# Substitutions in a nanobody against a Mesorhizobium flavodoxin-like protein

Our target was a flavodoxin-like fold domain-containing protein from Mesorhizobium.

Target sequence: MRIFIVHAHPEPNSFNGALTRAAQGALSAAGHEVVVSDLYAMGFNPVSDRRNFTTVRDATHYRQQAEEANAAAHDGFAPDIQAEMDKLFWCDVLILQFPLWWFGLPAILKGWVDRVFASGGRIYGGGK

Starting nanobody, numbered sequentially along the chain: DVQLQESGGGSVQAGGSLTLSCTASGLTSGYNEVGWYRQAPGKERELIATIIGRYFTRYKDSVQGRFIITRDNTGDNTKSTVTLQMNRLKPEDTAVYYCNTRDSFTKEHTWGQGTRVTVSS

Backbone model:
């Protein structure tokens, strides 16, 4: 199987870091293809705004879903988002690996979900 | 129906370069994965490079660092051309080169007709 791990922990020697390495090792040994996005190591930008796009549908009024639909039709996603979407399209299984902090996801992972995973849904309707 | 057309094959001296192109027609939303395969005389067809989407590329070790797969996105999502830049060619690269796309839903492969590459010493 094609497995995509999105890893979100700032310390590579943490328990979460060890879990991701162990998962990658075990899955590879079982004959699976494994790709990892280490969001902290990548310096992944969690902010969702017009910087998500290289295209502009309406320069005078920002509507995120409309800009996403326009970007999907015109290959207009920013390179950082598009690179993650390519891996998302490739995979059979998505694993989100993160510590459970106080009340939810680490901010960087929530940003990944908001920018990448939500944008990925727009592509299914026509873009490849 | 999806159809793939390769171009750019030919003969070249060892150490030379060639650029192969794969142009797709009849695409639907399921055809985001494109691969280059090659088949030398008397050998099995082998996958040598893959591009998924725009930036996710994979290479066979024997071509890593010499071949570059890219996708041209010169306008809109209605046209896609995938290019294989082949550098520092060796006689063992002599083969028929095929482009291929895999439907994400059916998992079925569509093949081009192939383009011949001959590398002479």
């Amino acid at each position: 199987m094609r497995i995509f791990i999105v890893h979100a922990h700032p310390e590579p020697n943490s328990f979460n870091g060890a879990l991701t390495r162990a998962a990658q090792g075990a899955l590879s040994a079982a004959g699976h293809e494994v790709v990892v996005s280490d969001l902290y190591a990548m310096g992944f930008n969690p902010v969702s705004d017009r910087r998500n796009f290289t295209t502009v549908r309406d320069a005078t009024h920002y509507r995120q879903q409309a800009e996403e639909a326009n970007a999907a039709a015109h290959d207009g996603f920013a390179p950082d988002i598009q690179a993650e979407m390519d891996k998302l399209f490739w995979c059979d299984v998505l694993i989100l690996q993160f510590p459970l902090w106080w009340f939810g996801l680490p901010a960087i992972l929530k940003g990944w979900v908001d920018r990448v995973f939500a944008s990925g849904g727009r592509i299914y309707g026509g873009g490849k | 129906d999806v159809q793939l057309q390769e171009s750019g094959g030919g003969s070249v001296q060892a150490g030379g370069s060639l650029t192969l192109s794969c142009t797709a027609s009849g695409l639907t939303s399921g055809y985001n994965e494109v691969g280059w395969y090659r088949q030398a005389p008397g050998k099995e067809r082998e996958l040598i490079a893959t591009i998924i989407g725009r930036y996710f590329t994979r290479y066979k070790d024997s071509v890593q660092g010499r071949f570059i797969i890219t996708r041209d996105n010169t306008g809109d999502n209605t046209k896609s051309t995938v290019t294989l830049q082949m550098n520092r060619l060796k006689p063992e690269d002599t083969a028929v080169y095929y482009c291929n796309t895999r439907d994400s839903f059916t998992k079925e492969h569509t093949w081009g007709q192939g383009t011949r590459v001959t590398v002479s010493s």

Every structure and every shift in binding here came from computation, with nothing measured.

## Aspartate at 53, phenylalanine at 55

The first mutant put aspartate in place of Gly53 and phenylalanine in place of Tyr55, both in the nanobody's CDR2 loop. By the model, it was far less likely to bind than the starting design, our baseline.

Gly53 had grazed the target's Asp86, while Tyr55 had rested on Pro79, Gln82 and Ala83 and made a backbone hydrogen bond to Asp86. The mutant had no reliable pose. A new carboxylate beside Asp86 may have been repelled, though neither substitution was tested alone.

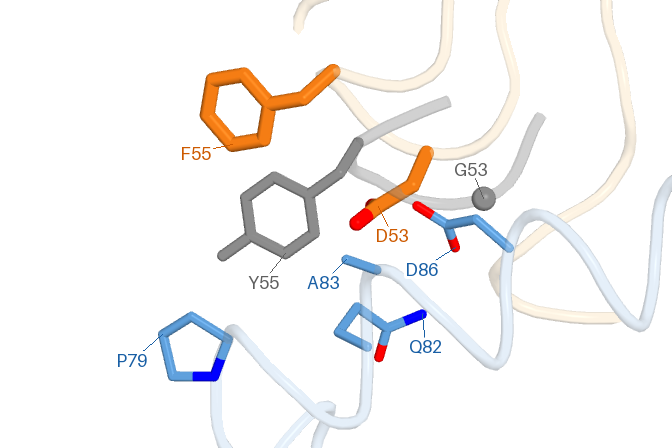
Phenylalanine in place of Tyr55 and aspartate in place of Gly53, with old side chains gray, new ones orange, and target Pro79, Gln82, Ala83 and Asp86 blue. Dashes in these pictures mark polar contacts in a single prediction; the discussion ignores those that don't recur across predictions.

## Glutamine at 30, arginine at 55

Next came glutamine in place of Gly30, in CDR1, with arginine in place of Tyr55. The pair was expected to hurt.

Gln30 hydrogen-bonded to the backbone of target Ala72, where glycine had made no lasting contact, and Arg55 traded the tyrosine's contacts for a salt bridge to target Asp75. But the nanobody shifted: its Tyr31 gained contacts, while its Asn32, Arg54 and Phe56 lost contacts with target Phe89, Asp86 and Val35, respectively. Those losses perhaps outweighed the gains.

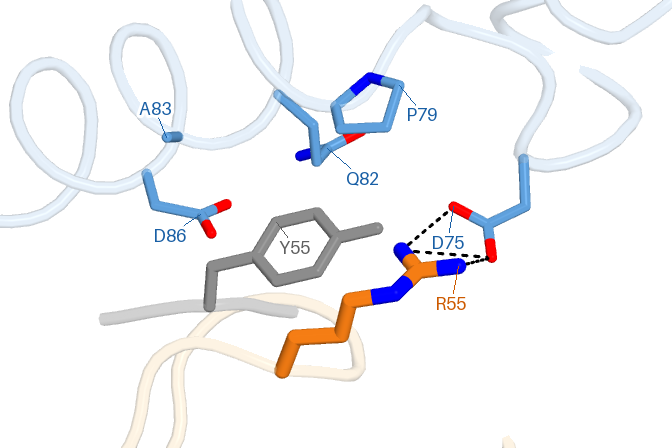
Arginine in place of Tyr55, with target Asp75, Pro79, Gln82, Ala83 and Asp86.

## Arginine at 29, glycine at 54

With arginine in place of Ser29 in CDR1 and glycine in place of Arg54 in CDR2, the model found binding less likely.

Ser29 had no stable partner, but Arg54 had lain against target Asp75, forming a salt bridge, and made a backbone hydrogen bond to Asp86. No trustworthy pose emerged, so blaming the lost charge pair was only an inference.

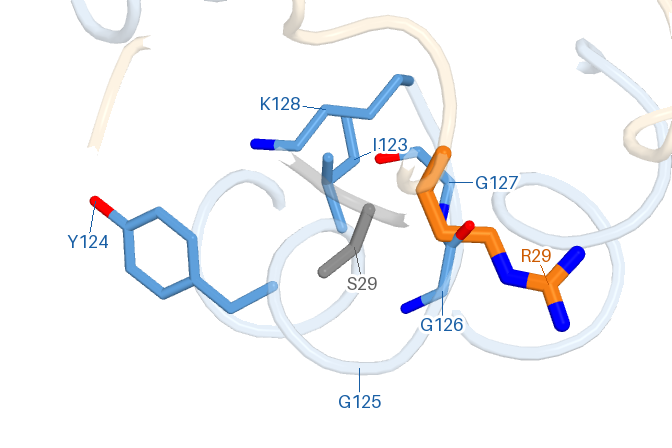
Arginine in place of Ser29, overlaid on the baseline pose, with target Ile123 through Lys128.

## Arginine at 29, aspartate at 53

Arginine in place of Ser29 returned, now with aspartate in place of Gly53. This combination was expected to hurt badly.

Again the complex could not be placed with confidence. Both mutants carrying Asp53 had now fared very poorly, suggesting that the spot beside target Asp86 disfavored an acid, or simply lacked room.

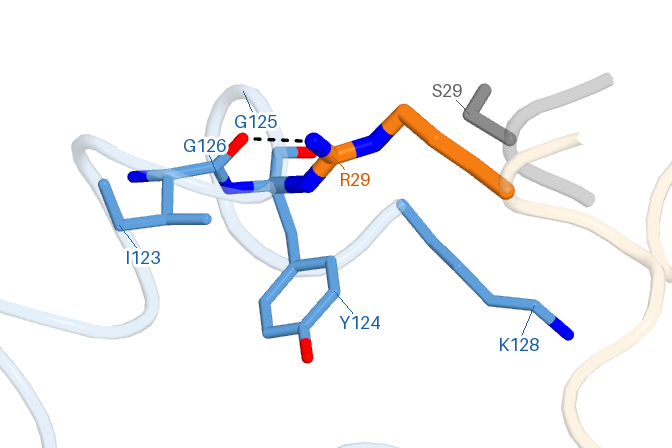
Arginine in place of Ser29, with target Ile123, Tyr124 and Lys128.

## Serine at 52

Then came serine in place of Ile52, in CDR2. It was expected to help, and this mutant became the baseline.

Serine sat against target Trp90, as isoleucine had, so the differences lay nearby. The nanobody's Tyr31 gained a hydrogen bond to target Asp75, Arg54 reached target Gln82, and Phe56 added a backbone hydrogen bond to target Asp86, although Asn32 left target Phe89. The smaller side chain plausibly let the loop settle more closely.

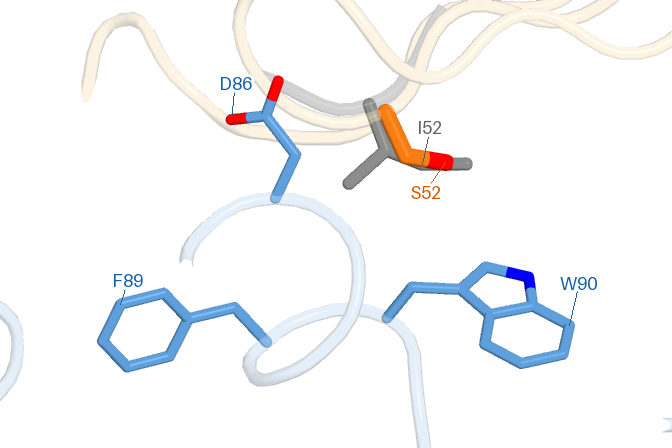
Serine in place of Ile52, with target Asp86, Phe89 and Trp90.

## Tryptophan at 55, arginine at 56

Tryptophan in place of Tyr55 and arginine in place of Phe56 made the nanobody far less likely to bind, by the model.

Phe56 had nestled against target Val35, Lys87 and Trp90, and both replaced residues had made backbone hydrogen bonds to Asp86. No dependable pose remained. Arginine probably suited that greasy patch and its lysine poorly, but tryptophan's bulk could also have mattered.

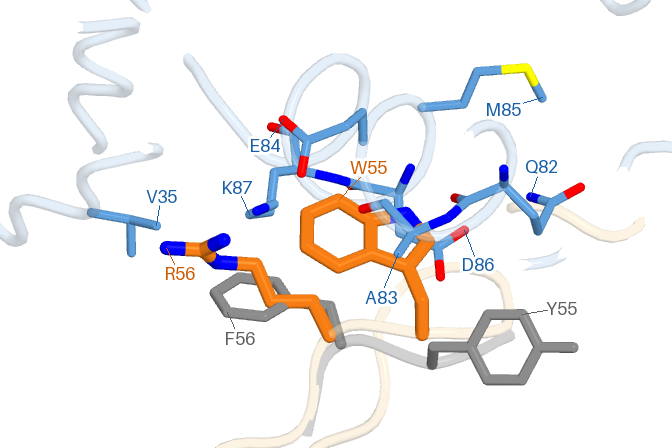
Tryptophan in place of Tyr55 and arginine in place of Phe56, overlaid on the baseline pose, with target Val35 and Gln82 through Lys87.

## Phenylalanine at 31

In CDR1, phenylalanine in place of Tyr31 was expected to make little difference, and the baseline stood.

Without its hydroxyl, the ring gave up target Asp75 and lay against Met85, Asp86, Phe89 and Ile123. The nanobody's Phe105 also met target Phe89, while Phe56 lost its backbone hydrogen bond. Apparently the new packing roughly repaid the lost polar contacts.

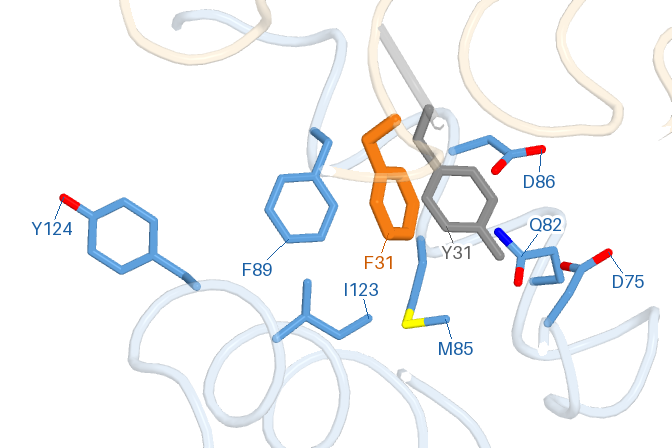
Phenylalanine in place of Tyr31, with target Asp75, Met85, Asp86, Phe89 and Ile123.

## Valine at 33, glutamate at 56

This mutant carried valine in place of the nanobody's Glu33, in CDR1, and glutamate in place of Phe56. Together they were expected to hurt severely.

Glu33 had formed a salt bridge with target Arg2, which valine could not do, and glutamate replaced the ring lying on target Val35 and Trp90 with a charge. Either could have been costly, and there was no credible pose to inspect.

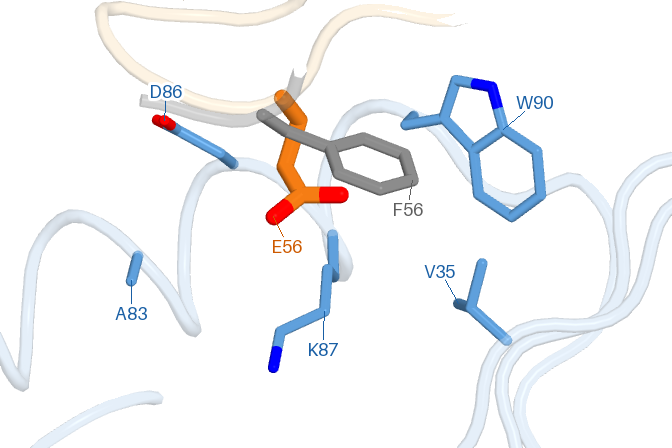
Glutamate in place of Phe56, with target Val35, Asp86, Lys87 and Trp90.

## Valine at 102

Over in CDR3, valine in place of Arg102 left binding about as likely, by the model, and was not kept.

Arg102 had sat near target Arg2, positive against positive, whereas valine made no persistent contact. You might have expected relief from removing that repulsion, and the contacts did not explain its absence.

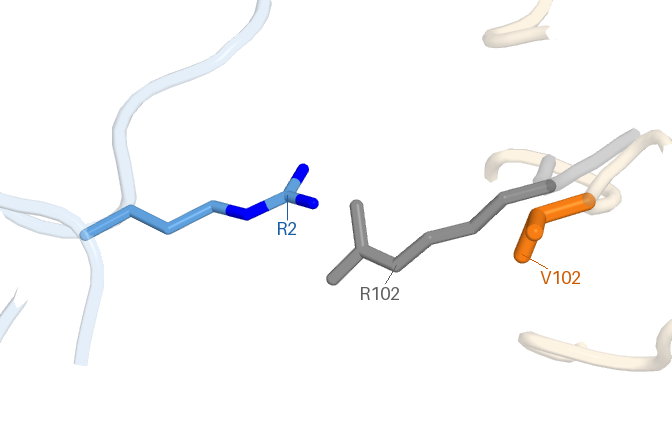
Valine in place of Arg102, with target Arg2.

## Lysine at 29

Lysine in place of Ser29 was expected neither to help nor to hurt, so serine stayed.

Serine had only brushed target Tyr124, and lysine found no regular partner, as might happen at an interface's edge. The hydrogen bonds from nanobody Tyr31 and Phe56 disappeared too, at no apparent cost.

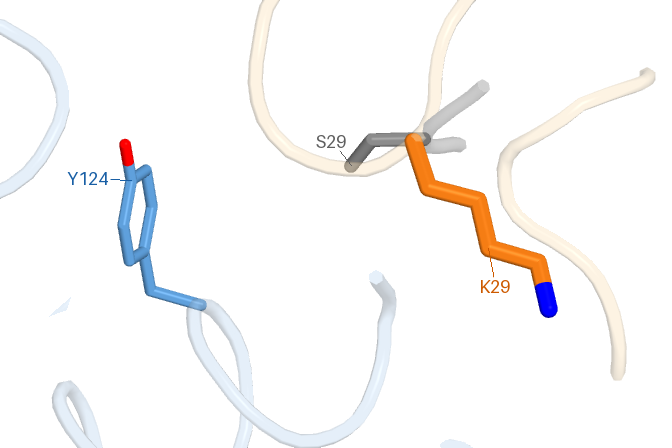
Lysine in place of Ser29, with target Tyr124.

## Methionine at 56, leucine at 58

Back in CDR2, methionine in place of Phe56 came with leucine in place of Arg58. The model judged this mutant less likely to bind.

Methionine still covered target Val35, Lys87 and Trp90 and touched Asp86, but without the backbone hydrogen bond. Leucine kept Arg58's contact with target Trp90 and removed a like charge near Arg2, yet forfeited a salt bridge to the target's own Glu33. Hydrophobic contact alone seemed insufficient to replace the ring and the charge together.

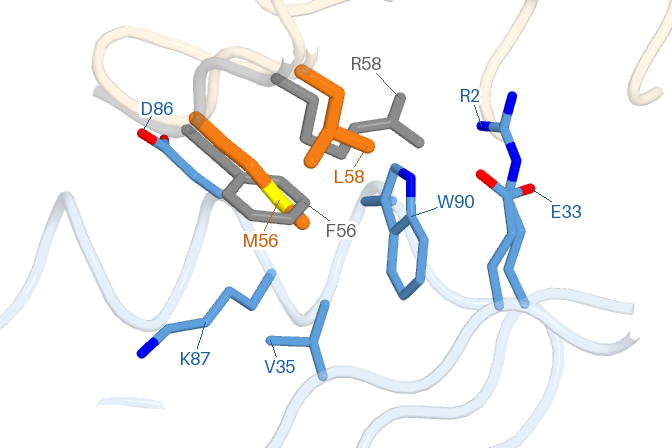
Methionine in place of Phe56 and leucine in place of Arg58, with target Arg2, Glu33, Val35, Lys87 and Trp90.

## Phenylalanine at 31, alanine at 104

Phenylalanine in place of Tyr31 reappeared, alongside alanine in place of Ser104 in CDR3. This mutant was more likely to bind, by the model, and became the baseline, with Ser52 retained.

As before, Phe31 moved from target Asp75 to the patch around Phe89, nanobody Phe105 joined it, and Phe56 lost its backbone hydrogen bond. Ala104 lightly touched target Phe89, where serine had made no consistent contact. Since Phe31 alone had been neutral, alanine evidently tipped the balance, perhaps by suiting those nonpolar surroundings better than a hydroxyl.

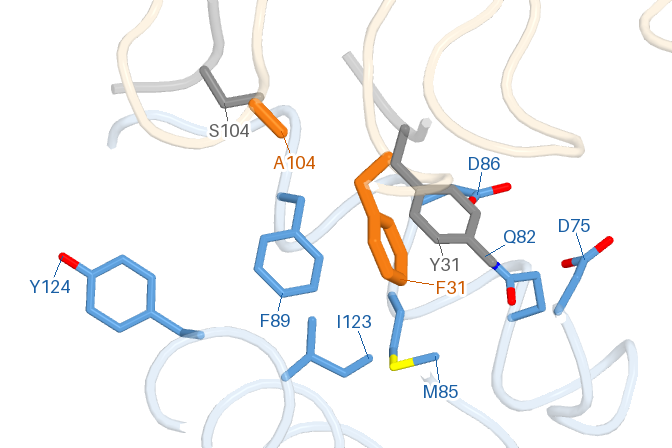
Phenylalanine in place of Tyr31 and alanine in place of Ser104, with target Asp75, Met85, Phe89 and Ile123.

## Threonine at 31, valine at 58

Threonine in place of Phe31, together with valine in place of Arg58, was expected to hurt greatly.

Threonine kept none of the ring's contacts with target Met85, Asp86, Phe89 and Ile123. Valine merely skimmed target Glu33 and Trp90, with no salt bridge. The short side chains presumably loosened two separate holds at once.

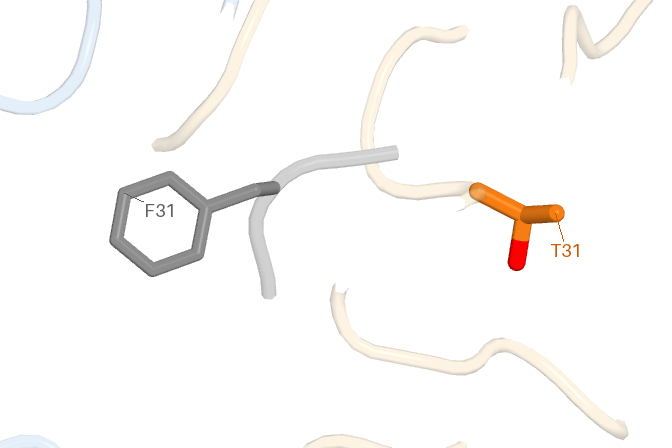
Threonine in place of Phe31, with the baseline overlaid on the new pose and no target residue near enough to draw.

## Arginine at 55, isoleucine at 57

Arginine in place of Tyr55 returned with isoleucine in place of Thr57. The pair was expected to help, and both entered the baseline.

Arg55 exchanged packing on target Pro79, Gln82 and Ala83 for a salt bridge to Asp75, keeping the backbone hydrogen bond to Asp86. The nanobody's Arg54 and Phe56 gained hydrogen bonds to target Ala72 and Asp86, respectively, while Phe31 slipped off Asp86.

Position 57 had no steady contact before or after, making the salt bridge a tempting explanation. Remember, though, that Arg55 had formed it in the unfavorable Gln30 mutant too. Context apparently mattered, and Ile57 may have contributed indirectly.

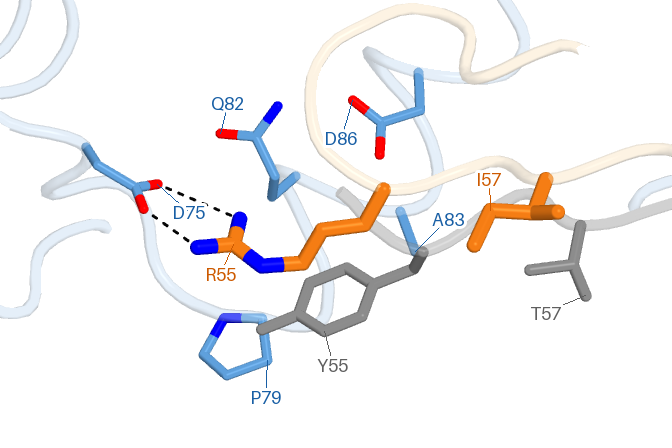
Arginine in place of Tyr55 and isoleucine in place of Thr57, with target Asp75, Pro79, Gln82, Ala83 and Asp86.

## Lysine at 52, leucine at 56

With lysine in place of Ser52 and leucine in place of Phe56, binding became far less likely, by the model.

Both original residues had leaned on target Trp90, and the mutant found no convincing pose. A long, charged lysine may have crowded a site where serine had outdone isoleucine, or leucine may have fitted worse than the flat ring.

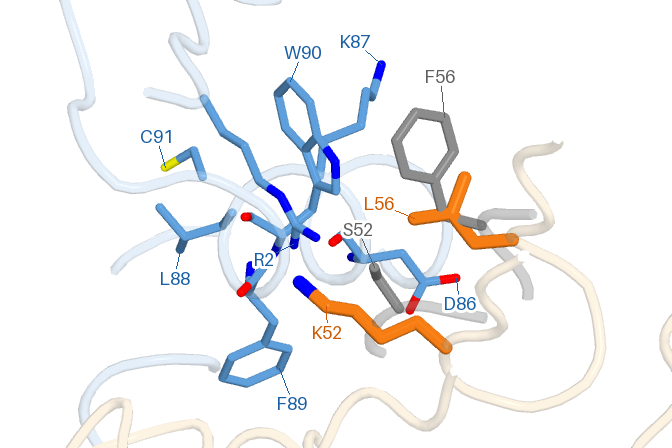
Leucine in place of Phe56 and lysine in place of Ser52, overlaid on the baseline pose, with target Arg2 and Asp86 through Cys91.

## What this target wanted from a binder

The best design carried Phe31, Ser52, Arg55, Ile57 and Ala104. By the model, it was far more likely to bind than the start, with a confidently predicted interface.

Final sequence: DVQLQESGGGSVQAGGSLTLSCTASGLTSGFNEVGWYRQAPGKERELIATISGRRFIRYKDSVQGRFIITRDNTGDNTKSTVTLQMNRLKPEDTAVYYCNTRDAFTKEHTWGQGTRVTVSS

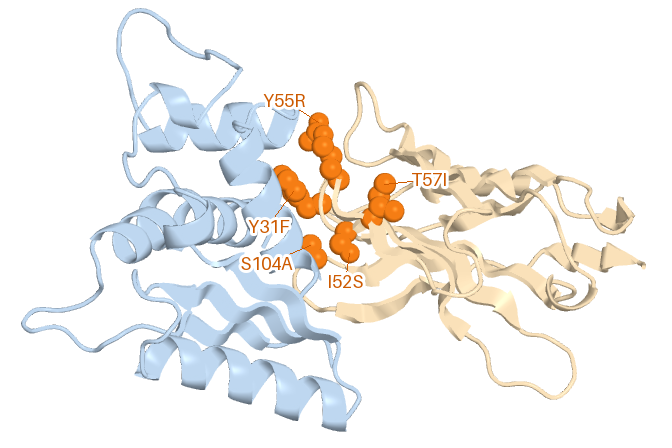
The whole final complex, with the target pale blue, the nanobody pale orange and substituted side chains as orange spheres.

The predictions favored nonpolar cover for two target patches: the nanobody's Phe31, Ala104 and Phe105 around Phe89, and its Phe56 on Val35, Lys87 and Trp90, with a small serine at 52 alongside. They also favored matched charges, with Arg54 and Arg55 facing target Asp75, Arg58 facing target Glu33, and the nanobody's Glu33 facing target Arg2. Backbone hydrogen bonds tied positions 54 through 56 to target Asp86. Arg102 ended up paired with target Asp92, although that position, like 29, had earlier tolerated a substitution.

The predictions disfavored mutants with an acid at 53, lysine at 52, threonine at 31, a nonaromatic residue at 56, or no charge at 33, 54 or 58. Each of those warnings came from paired substitutions, so each was a pattern to avoid rather than a verdict on one residue.